# Designing a minibinder against PtsN

The target is the PTS IIA-like nitrogen-regulatory protein PtsN from Alphaproteobacteria.

Target sequence: MDNFSDLLAADAVSSAVTLPNKKQLFQKLGQLAADAYGLDATEVIERITERERLGSTGFGGGIAIPHAKLDHLDKVHGVVVLLAEPIAFDAIDEAPVDVVFMLLSPSDSGAEHLKTLARVSRLLRNERHLARIRGVRSDAALYALLAGGETRDAA

Starting binder: DDEEEEIFDELLDEFVDQVMELYDKFAKSDDLSEDLIEKFEEEKMEILDELLDQYEGKNKKYYKRQFEFLAKDGYLEFVEFVEKAKEDDDDDDD

Structure prediction before any mutation:
């Protein structure tokens, strides 16, 4: 399984998060992006909210991939939140969401962000990997799983 | 099923590549219009249908969801490109 160390800083992942709704989730995502990458939290929140209005980024199976383009990015940045309790997200299958992988792409990337979305979607198809994600007990364990610290037993 | 996932991954990668090629082709059009957006959407969905038809394994409904998730952003990206180009044409009609 490919790892996401090129997308994720260690402080861009957060596990066991309790939030009541999508709005507060987006605020948490903006804050994590600000803390990890020095981005403007208000701009992040605005951009992913604008994208969400055009159609839910809730993929199904309890998974959402909020995403948007930002000015002044030089590469794609990721933020991952694992919720302690699933929240309503208007996902395609109407299931509530507990695994959130936000992607922020450079505004001049054209359709290139589709490659990163496809890459993250491999994560979404692997039920065993999802079960491992849902089973982590700390931010450090979540980061290690996603950024390749736990590759010894991938088979 | 690992073989099944590899086959699907190849089709998904091919879908992304073809949509990006379609985007680049259409973005060079001299007539950036609502009609071009509709034609882009039609050709993108034809690509989706043709590639998905090559997949005969189980879980086709689940895999179709991934194609459709990516296809939506291909559409939205092209709409945004056309809207920005129309704003430029309104200011300086070359």
């Amino acid at each position: 399984m490919d790892n996401f160390s090129d997308l994720l800083a260690a402080d861009a992942v957060s596990s066991a998060v309790t939030l009541p709704n999508k709005k507060q989730l987006f605020q948490k995502l903006g804050q994590l992006a600000a803390d990890a990458y020095g981005l403007d939290a208000t701009e992040v929140i605005e951009r992913i909210t604008e994208r969400e209005r055009l159609g839910s980024t809730g993929f199904g199976g309890g998974i959402a991939i909020p995403h948007a383009k930002l000015d002044h990015l030089d590469k794609v940045h990721g933020v991952v939140v694992l919720l302690a309790e699933p929240i309503a997200f208007d996902a395609i299958d109407e299931a509530p969401v507990d695994v959130v992988f936000m992607l922020l792409s450079p505004s001049d990337s054209g359709a290139e962000h589709l490659k990163t979305l496809a890459r993250v979607s491999r994560l979404l198809r692997n039920e065993r990997h999802l079960a491992r994600i849902r089973g982590v007990r700390s931010d450090a364990a979540l980061y290690a799983l996603l950024a390749g610290g736990e590759t010894r037993d991938a088979a | 099923d690992d073989e099944e996932e590899e086959i699907f991954d190849e089709l998904l990668d091919e879908f992304v590549d073809q949509v990006m090629e379609l985007y680049d082709k259409f973005a060079k059009s001299d007539d950036l219009s609502e009609d071009l957006i509709e034609k882009f959407e039609e050709e993108k969905m034809e690509i989706l249908d043709e590639l998905l038809d090559q997949y005969e394994g189980k879980n086709k409904k689940y895999y179709k969801r991934q194609f459709e998730f990516l296809a939506k952003d291909g559409y939205l990206e092209f709409v945004e490109f056309v809207e920005k180009a129309k704003e430029d044409d309104d200011d300086d009609d070359d």

All structures and binding outcomes here are computed predictions, not experimental results.

## Round 1: Y to A at position 62, Q to I at position 66

In binder helix 3, Y62 grazes target R125, while Q66 hydrogen-bonds to it and rests on target F59. What do two nonpolar replacements do?

Prediction: The design is about as likely to bind, by the model, so the start remains the reference. A62 makes no steady contact, and I66 lies against F59 and R125. New helix 1 contacts may offset the lost hydrogen bond.

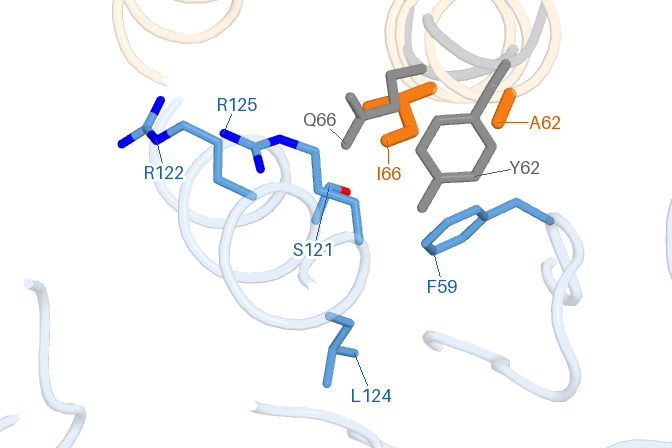
Q to I at position 66 and Y to A at position 62 near target F59 and R125, with old side chains gray, new ones orange and target residues blue. Here and below, any dashes link polar atoms that lie close in one sampled model; the text goes by what most predictions agree on, which may be fewer bonds.

## Round 2: M to I at position 20, Q to W at position 66

M20, in binder helix 1, touches target A111, E112 and K115; Q66 meets target F59 and R125. How do a branched chain and a large ring fare?

Prediction: The model finds binding more likely, and both changes enter the reference. I20 keeps the same partners, while W66 spans F59, S121 and R125. Its broad ring plausibly covers this patch better, though neither change is tested alone.

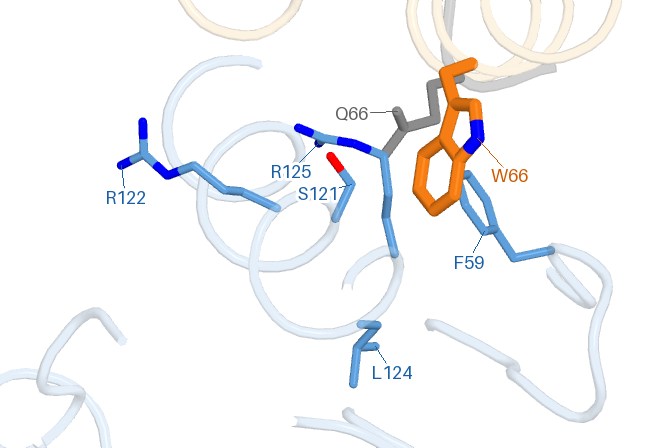
Q to W at position 66, with target F59, S121 and R125.

## Round 3: Y to Q at position 62, F to T at position 69

Binder Y62 skims target R125, and F69 in helix 3 rests on target T57, F59 and I65. What if both rings go?

Prediction: Binding becomes far less likely by the model, and the reference stands. Q62 has no lasting partner, and T69 reaches only F59. Since round 1 tolerated losing Y62, the uncovered hydrophobic patch is the likelier cause.

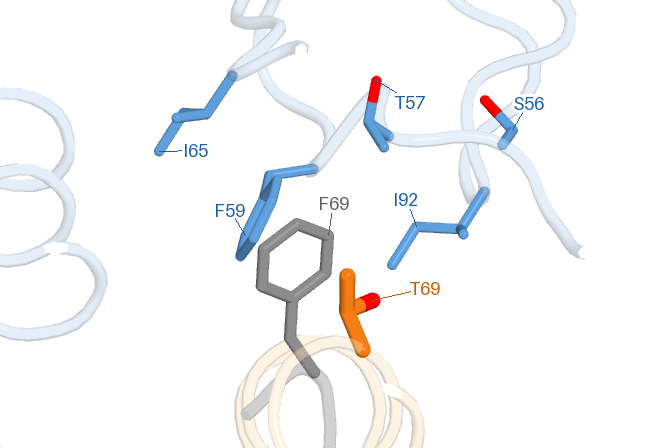
F to T at position 69, with target T57, F59 and I65.

## Round 4: E to R at position 5, Q to K at position 54, E to L at position 77

Binder E5 (helix 1) brushes target R125 and N126, Q54 (helix 2) has no steady contact, and E77 (helix 3) forms a salt bridge with target K69. How does a more positive binder fare?

Prediction: It is less likely to bind, by the model, and is dropped. R5 meets N126 near the like-charged target R128, and K54 stays clear. L77 touches target K69, H113 and L114 but cannot pair charges. Repulsion and the lost bridge could both contribute.

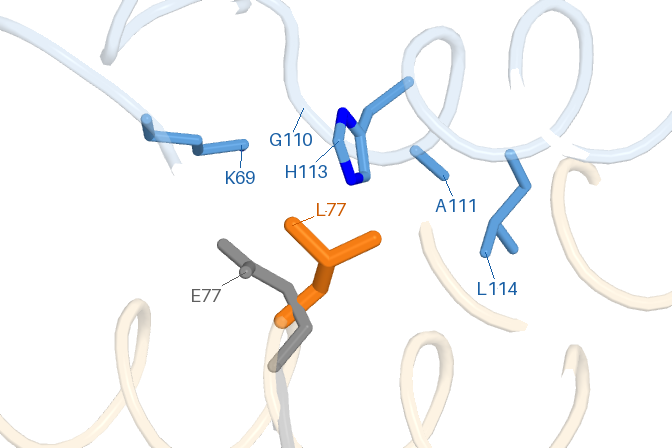
E to L at position 77, with target K69, H113 and L114.

## Round 5: F to Y at position 8, Y to F at position 62, E to Q at position 77

Binder F8, in helix 1, lies against target R125, which Y62 grazes; E77 pairs with target K69. What follows from three conservative changes?

Prediction: The model rates binding less likely, so none is kept. Y8 loses contact with R125 while F62 settles against it. Q77 hydrogen-bonds to K69, probably a poorer match than an opposite charge, though Y8 may share the blame.

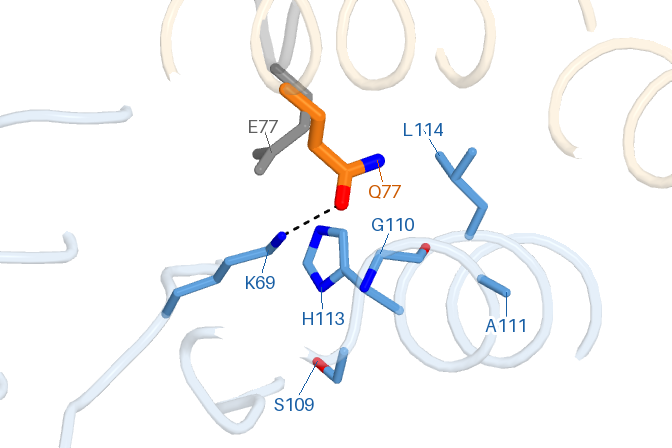
E to Q at position 77, with target K69 and G110.

## Round 6: D to N at position 9, D to Y at position 73

Binder D9, in helix 1, forms salt bridges with target R122 and R125. D73, in helix 3, bridges to target R51 and hydrogen-bonds to target H67 and H113. What if both lose their charge?

Prediction: This design is far less likely to bind, by the model, and is discarded. N9 still touches R122 and hydrogen-bonds to R125. Y73 lies against both histidines and target L114 and L117, but the polar bonds of D73 vanish, which may be the larger loss.

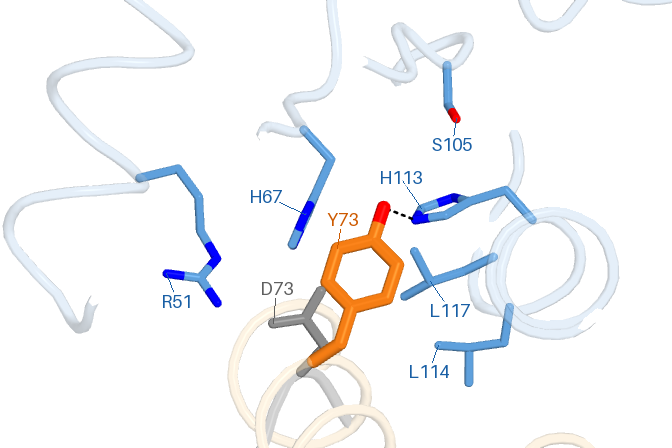
D to Y at position 73, with target R51, H67 and H113.

## Round 7: D to E at position 9, L to I at position 12

In binder helix 1, D9 pairs with target R122 and R125, and L12 touches target A118. Does reshaping them matter?

Prediction: Binding is probably less likely by the model, and the reference holds. E9 keeps both salt bridges, while I12 only just reaches A118. The contacts offer little explanation.

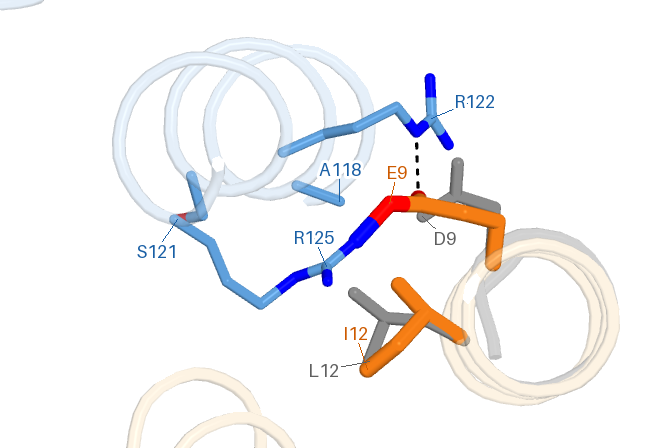
D to E at position 9 and L to I at position 12, with target A118, R122 and R125.

## Round 8: F to Y at position 8, W to I at position 66, L to W at position 70

Binder F8 touches target R125, W66 covers target F59, S121 and R125, and L70 in helix 3 meets target L117 and A118. What if the tryptophan moves one turn along?

Prediction: The model makes binding far less likely; the changes are dropped. W70 adds S121, but Y8 again loses R125 and I66 merely skims its neighbors. Thinner cover over F59 and R125 may be responsible, as may the bulk of W70.

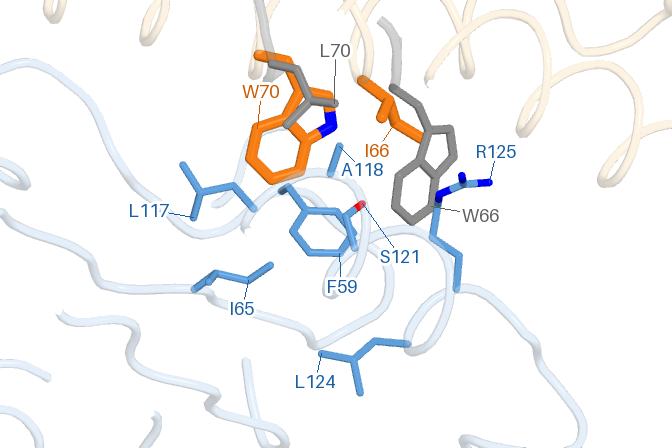
L to W at position 70 and W to I at position 66, with target F59, L117, S121 and R125.

## Round 9: E to Y at position 5, D to Q at position 13, I to N at position 20

Along binder helix 1, E5 grazes target R125 and N126, D13 grazes target A118 and R122, and I20 rests on target A111, E112 and K115. How do three neutral, polar replacements fare?

Prediction: The result is far less likely to bind, by the model, leaving the reference in place. Y5 stays marginal and Q13 loses contact. N20 hydrogen-bonds to the A111 backbone but leaves E112 and K115, suggesting that this site prefers nonpolar bulk, though all three changes may count.

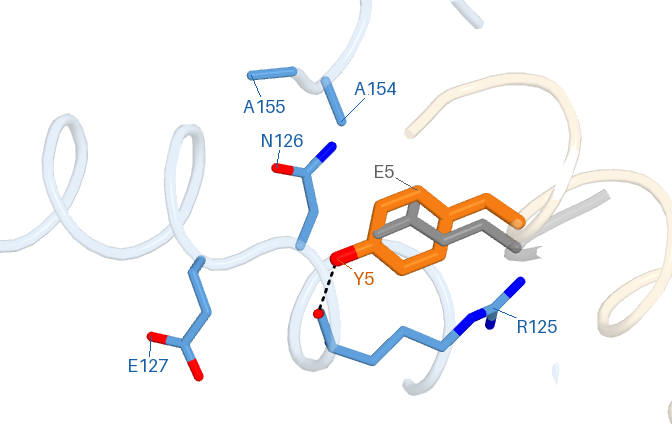
E to Y at position 5, with target R125 and N126.

## Round 10: I to M at position 20, Y to R at position 23

Binder I20 touches target A111, E112 and K115, and Y23, a turn further on, covers target G110 and A111. What do two flexible side chains do?

Prediction: By the model, binding is far less likely, and neither is kept. M20 shifts to G110, A111 and target L114, while R23 hardly reaches G110. A flat ring probably suits these tiny target residues better than a charged chain.

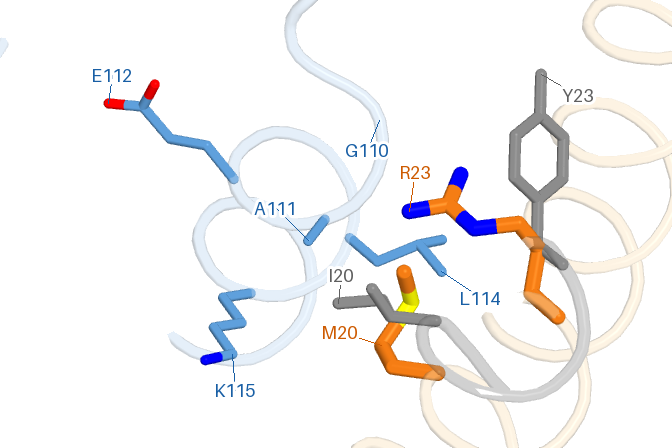
I to M at position 20 and Y to R at position 23, with target G110, A111 and L114.

## Round 11: E to Y at position 5, G to M at position 74

Binder E5 brushes target R125 and N126, and G74 in helix 3 brushes target L114. What does added bulk bring?

Prediction: The model finds the design less likely to bind, so the reference stays. Y5 touches N126 and hydrogen-bonds to the target E127 backbone, and M74 meets L114. These gains do not explain the decline.

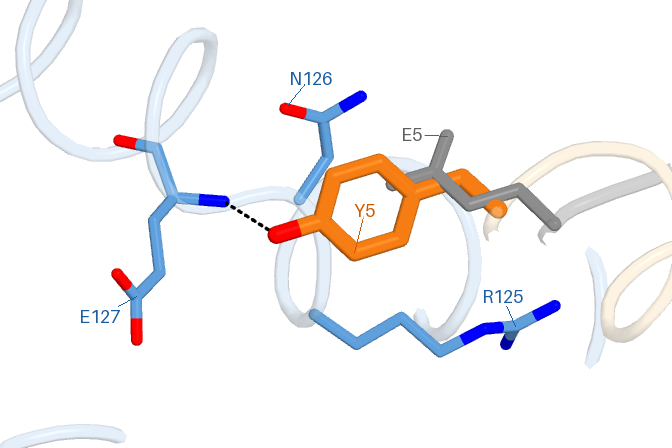
E to Y at position 5, with target N126 and E127.

## Round 12: Y to F at position 23, L to F at position 70, D to E at position 73

Binder Y23 covers target G110 and A111, L70 meets target L117 and A118, and D73 bonds to target R51, H67 and H113. What if each keeps its general character?

Prediction: Binding is about equally likely by the model, and the reference is unchanged. F23 keeps both partners, F70 adds target S121, and E73 retains the bonds to R51 and H67. The hydroxyl at 23 and the H113 bond appear dispensable.

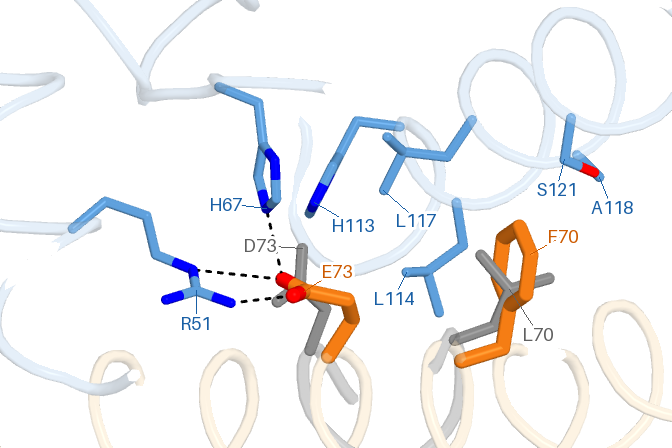
D to E at position 73 and L to F at position 70, with target R51, H67, L117 and S121.

## Round 13: D to N at position 9, D to K at position 24, L to F at position 70

Binder D9 pairs with target R122 and R125, D24 in helix 1 has no steady partner, and L70 touches target L117 and A118. What comes of removing two acids and adding a ring?

Prediction: This design is more likely to bind, by the model, and becomes the reference with all three changes. N9 hydrogen-bonds to R125, K24 forms a salt bridge with target E112, and F70 adds target S121. The new charge pair may help, though no change is isolated. Tolerance of N9 points to Y73 as the trouble in round 6.

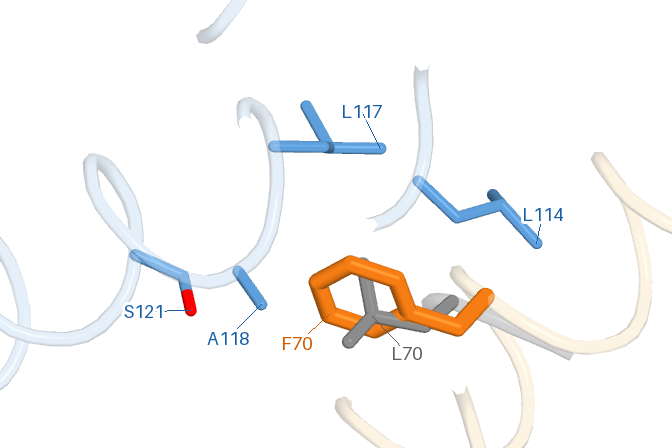
L to F at position 70, with target L117, A118 and S121.

## Round 14: E to R at position 5, E to L at position 77

Binder E5 now rests on target N126, and E77 pairs with target K69. How do these changes fare on the new reference?

Prediction: Binding is less likely, says the model, and both are dropped. R5 touches target R125 and N126, and L77 meets target G110 and A111. The missing K69 bridge is again a suspect.

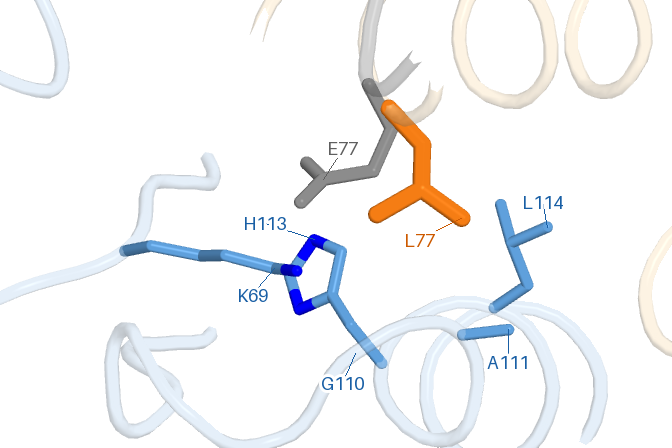
E to L at position 77, with target K69, G110 and A111.

## Round 15: R to Q at position 65, D to E at position 73, E to L at position 77

In binder helix 3, R65 skims target F59, I92 and D93, D73 bonds to target R51, H67 and H113, and E77 pairs with target K69. What if all three change?

Prediction: The model rates this design less likely to bind, and the reference holds. Q65 loses contact, E73 keeps R51 and H67, and L77 touches only target L114. The lost K69 pairing may again matter most.

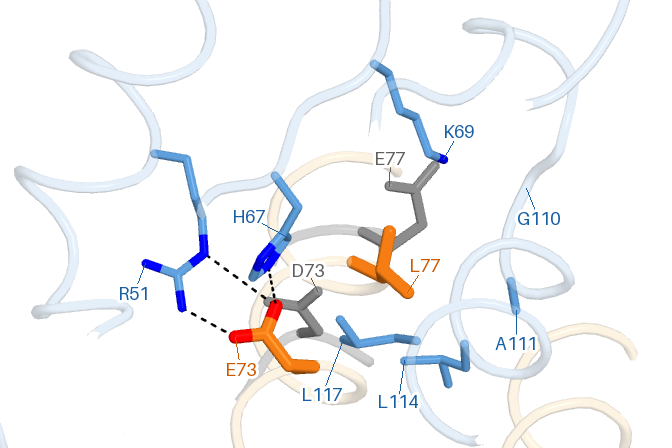
D to E at position 73 and E to L at position 77, with target R51, H67, K69 and L114.

## Round 16: E to R at position 5, D to E at position 73

Binder E5 touches target N126, and D73 bonds to target R51, H67 and H113. What happens when these two changes are combined?

Prediction: Binding is neither clearly more nor less likely by the model, so the reference stays. R5 meets target R125 and N126, close to target R128, and E73 keeps R51 and H67. Both seem tolerable, implicating L77 in rounds 4, 14 and 15.

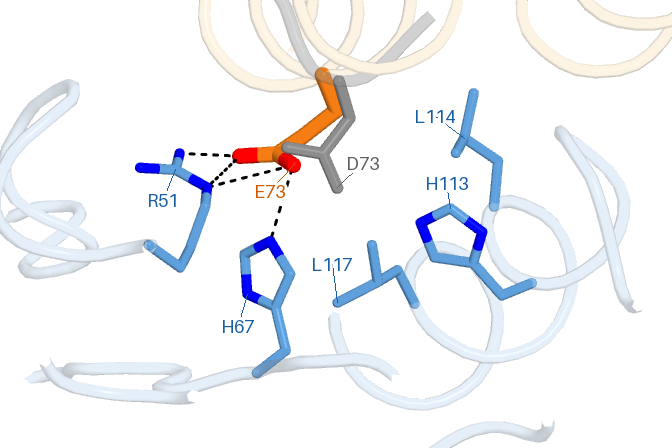
D to E at position 73, with target R51, H67 and H113.

## Round 17: E to R at position 5, N to S at position 59, E to L at position 77

Binder E5 touches target N126, N59 sits in a binder loop without steady target contact, and E77 pairs with target K69. Does a loop change alter the picture?

Prediction: The design is less likely to bind, by the model, and is set aside. R5 gains a salt bridge with target E127, and S59 stays clear. L77 touches K69 and target L114, apparently no substitute for the charge pair.

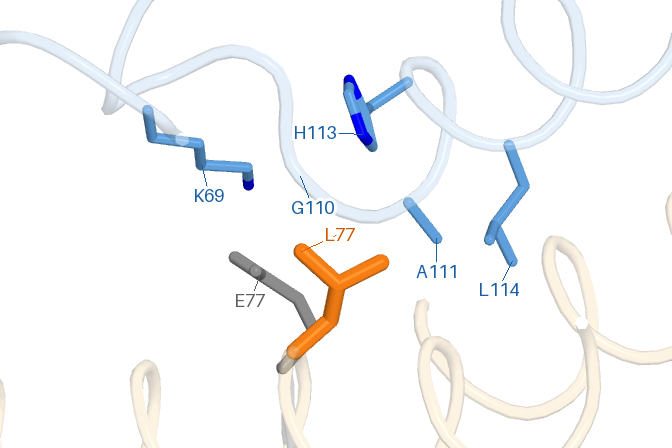
E to L at position 77, with target K69 and L114.

## Round 18: L to F at position 12, K to F at position 61, D to E at position 73

Binder L12 grazes target A118, S121 and R125, K61 in helix 3 has no steady partner, and D73 bonds to target R51, H67 and H113. What do two more rings and a longer acid do?

Prediction: The model finds binding less likely, and the reference remains. F12 meets R125, F61 finds no partner, and E73 keeps R51 and H67. Binder N9 loses target R122, and binder V16 trades target L114 and K115 for A118, so F12 may be nudging helix 1.

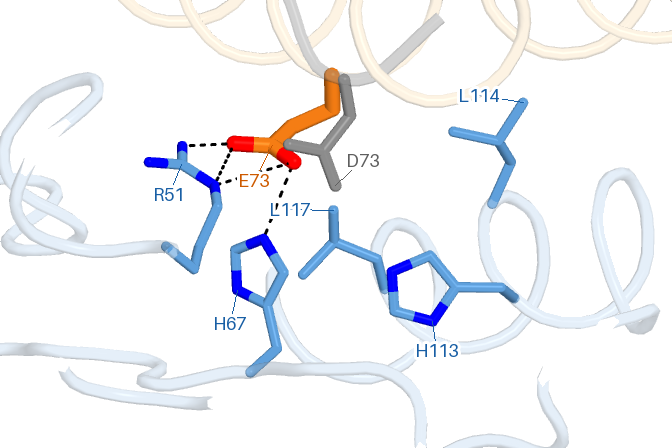
D to E at position 73, with target R51, H67 and L117.

## The resulting binder

The best design comes from round 13 and carries N9, I20, K24, W66 and F70. By the model it is far more likely to bind than the start, with a confidently predicted interface.

Final binder: DDEEEEIFNELLDEFVDQVIELYKKFAKSDDLSEDLIEKFEEEKMEILDELLDQYEGKNKKYYKRWFEFFAKDGYLEFVEFVEKAKEDDDDDDD

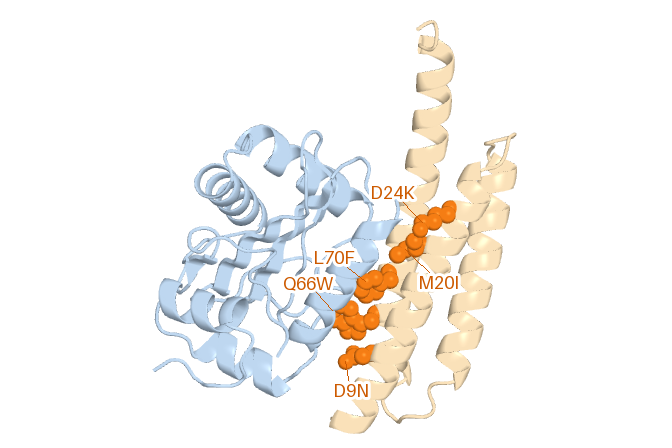
The final complex, with the target pale blue, the binder pale orange and side chains that differ from the start as orange spheres.

## What PtsN wants from a binder

On binder helix 3, the predictions favor aromatic rings: W66 across target F59, S121 and R125, F69 over target T57 and F59, and F70 against target L117, A118 and S121. They also favor two acids, D or E at 73 for target R51 and H67, and E77 for target K69.

On binder helix 1, they favor F8 against target R125, nonpolar V16 and I20 along target A111 to K115, and Y or F at 23 over target G110 and A111. K24 complements target E112, and position 9 can meet target R122 and R125 with either D or N.

Most changes are tested in groups, so individual effects are inferred. The predictions argue against removing the charge at binder positions 73 or 77, shrinking 66 or 69, and placing Y at 8, N at 20 or R at 23. Extra bulk at 12 or 74 brings no predicted benefit in the combinations tried.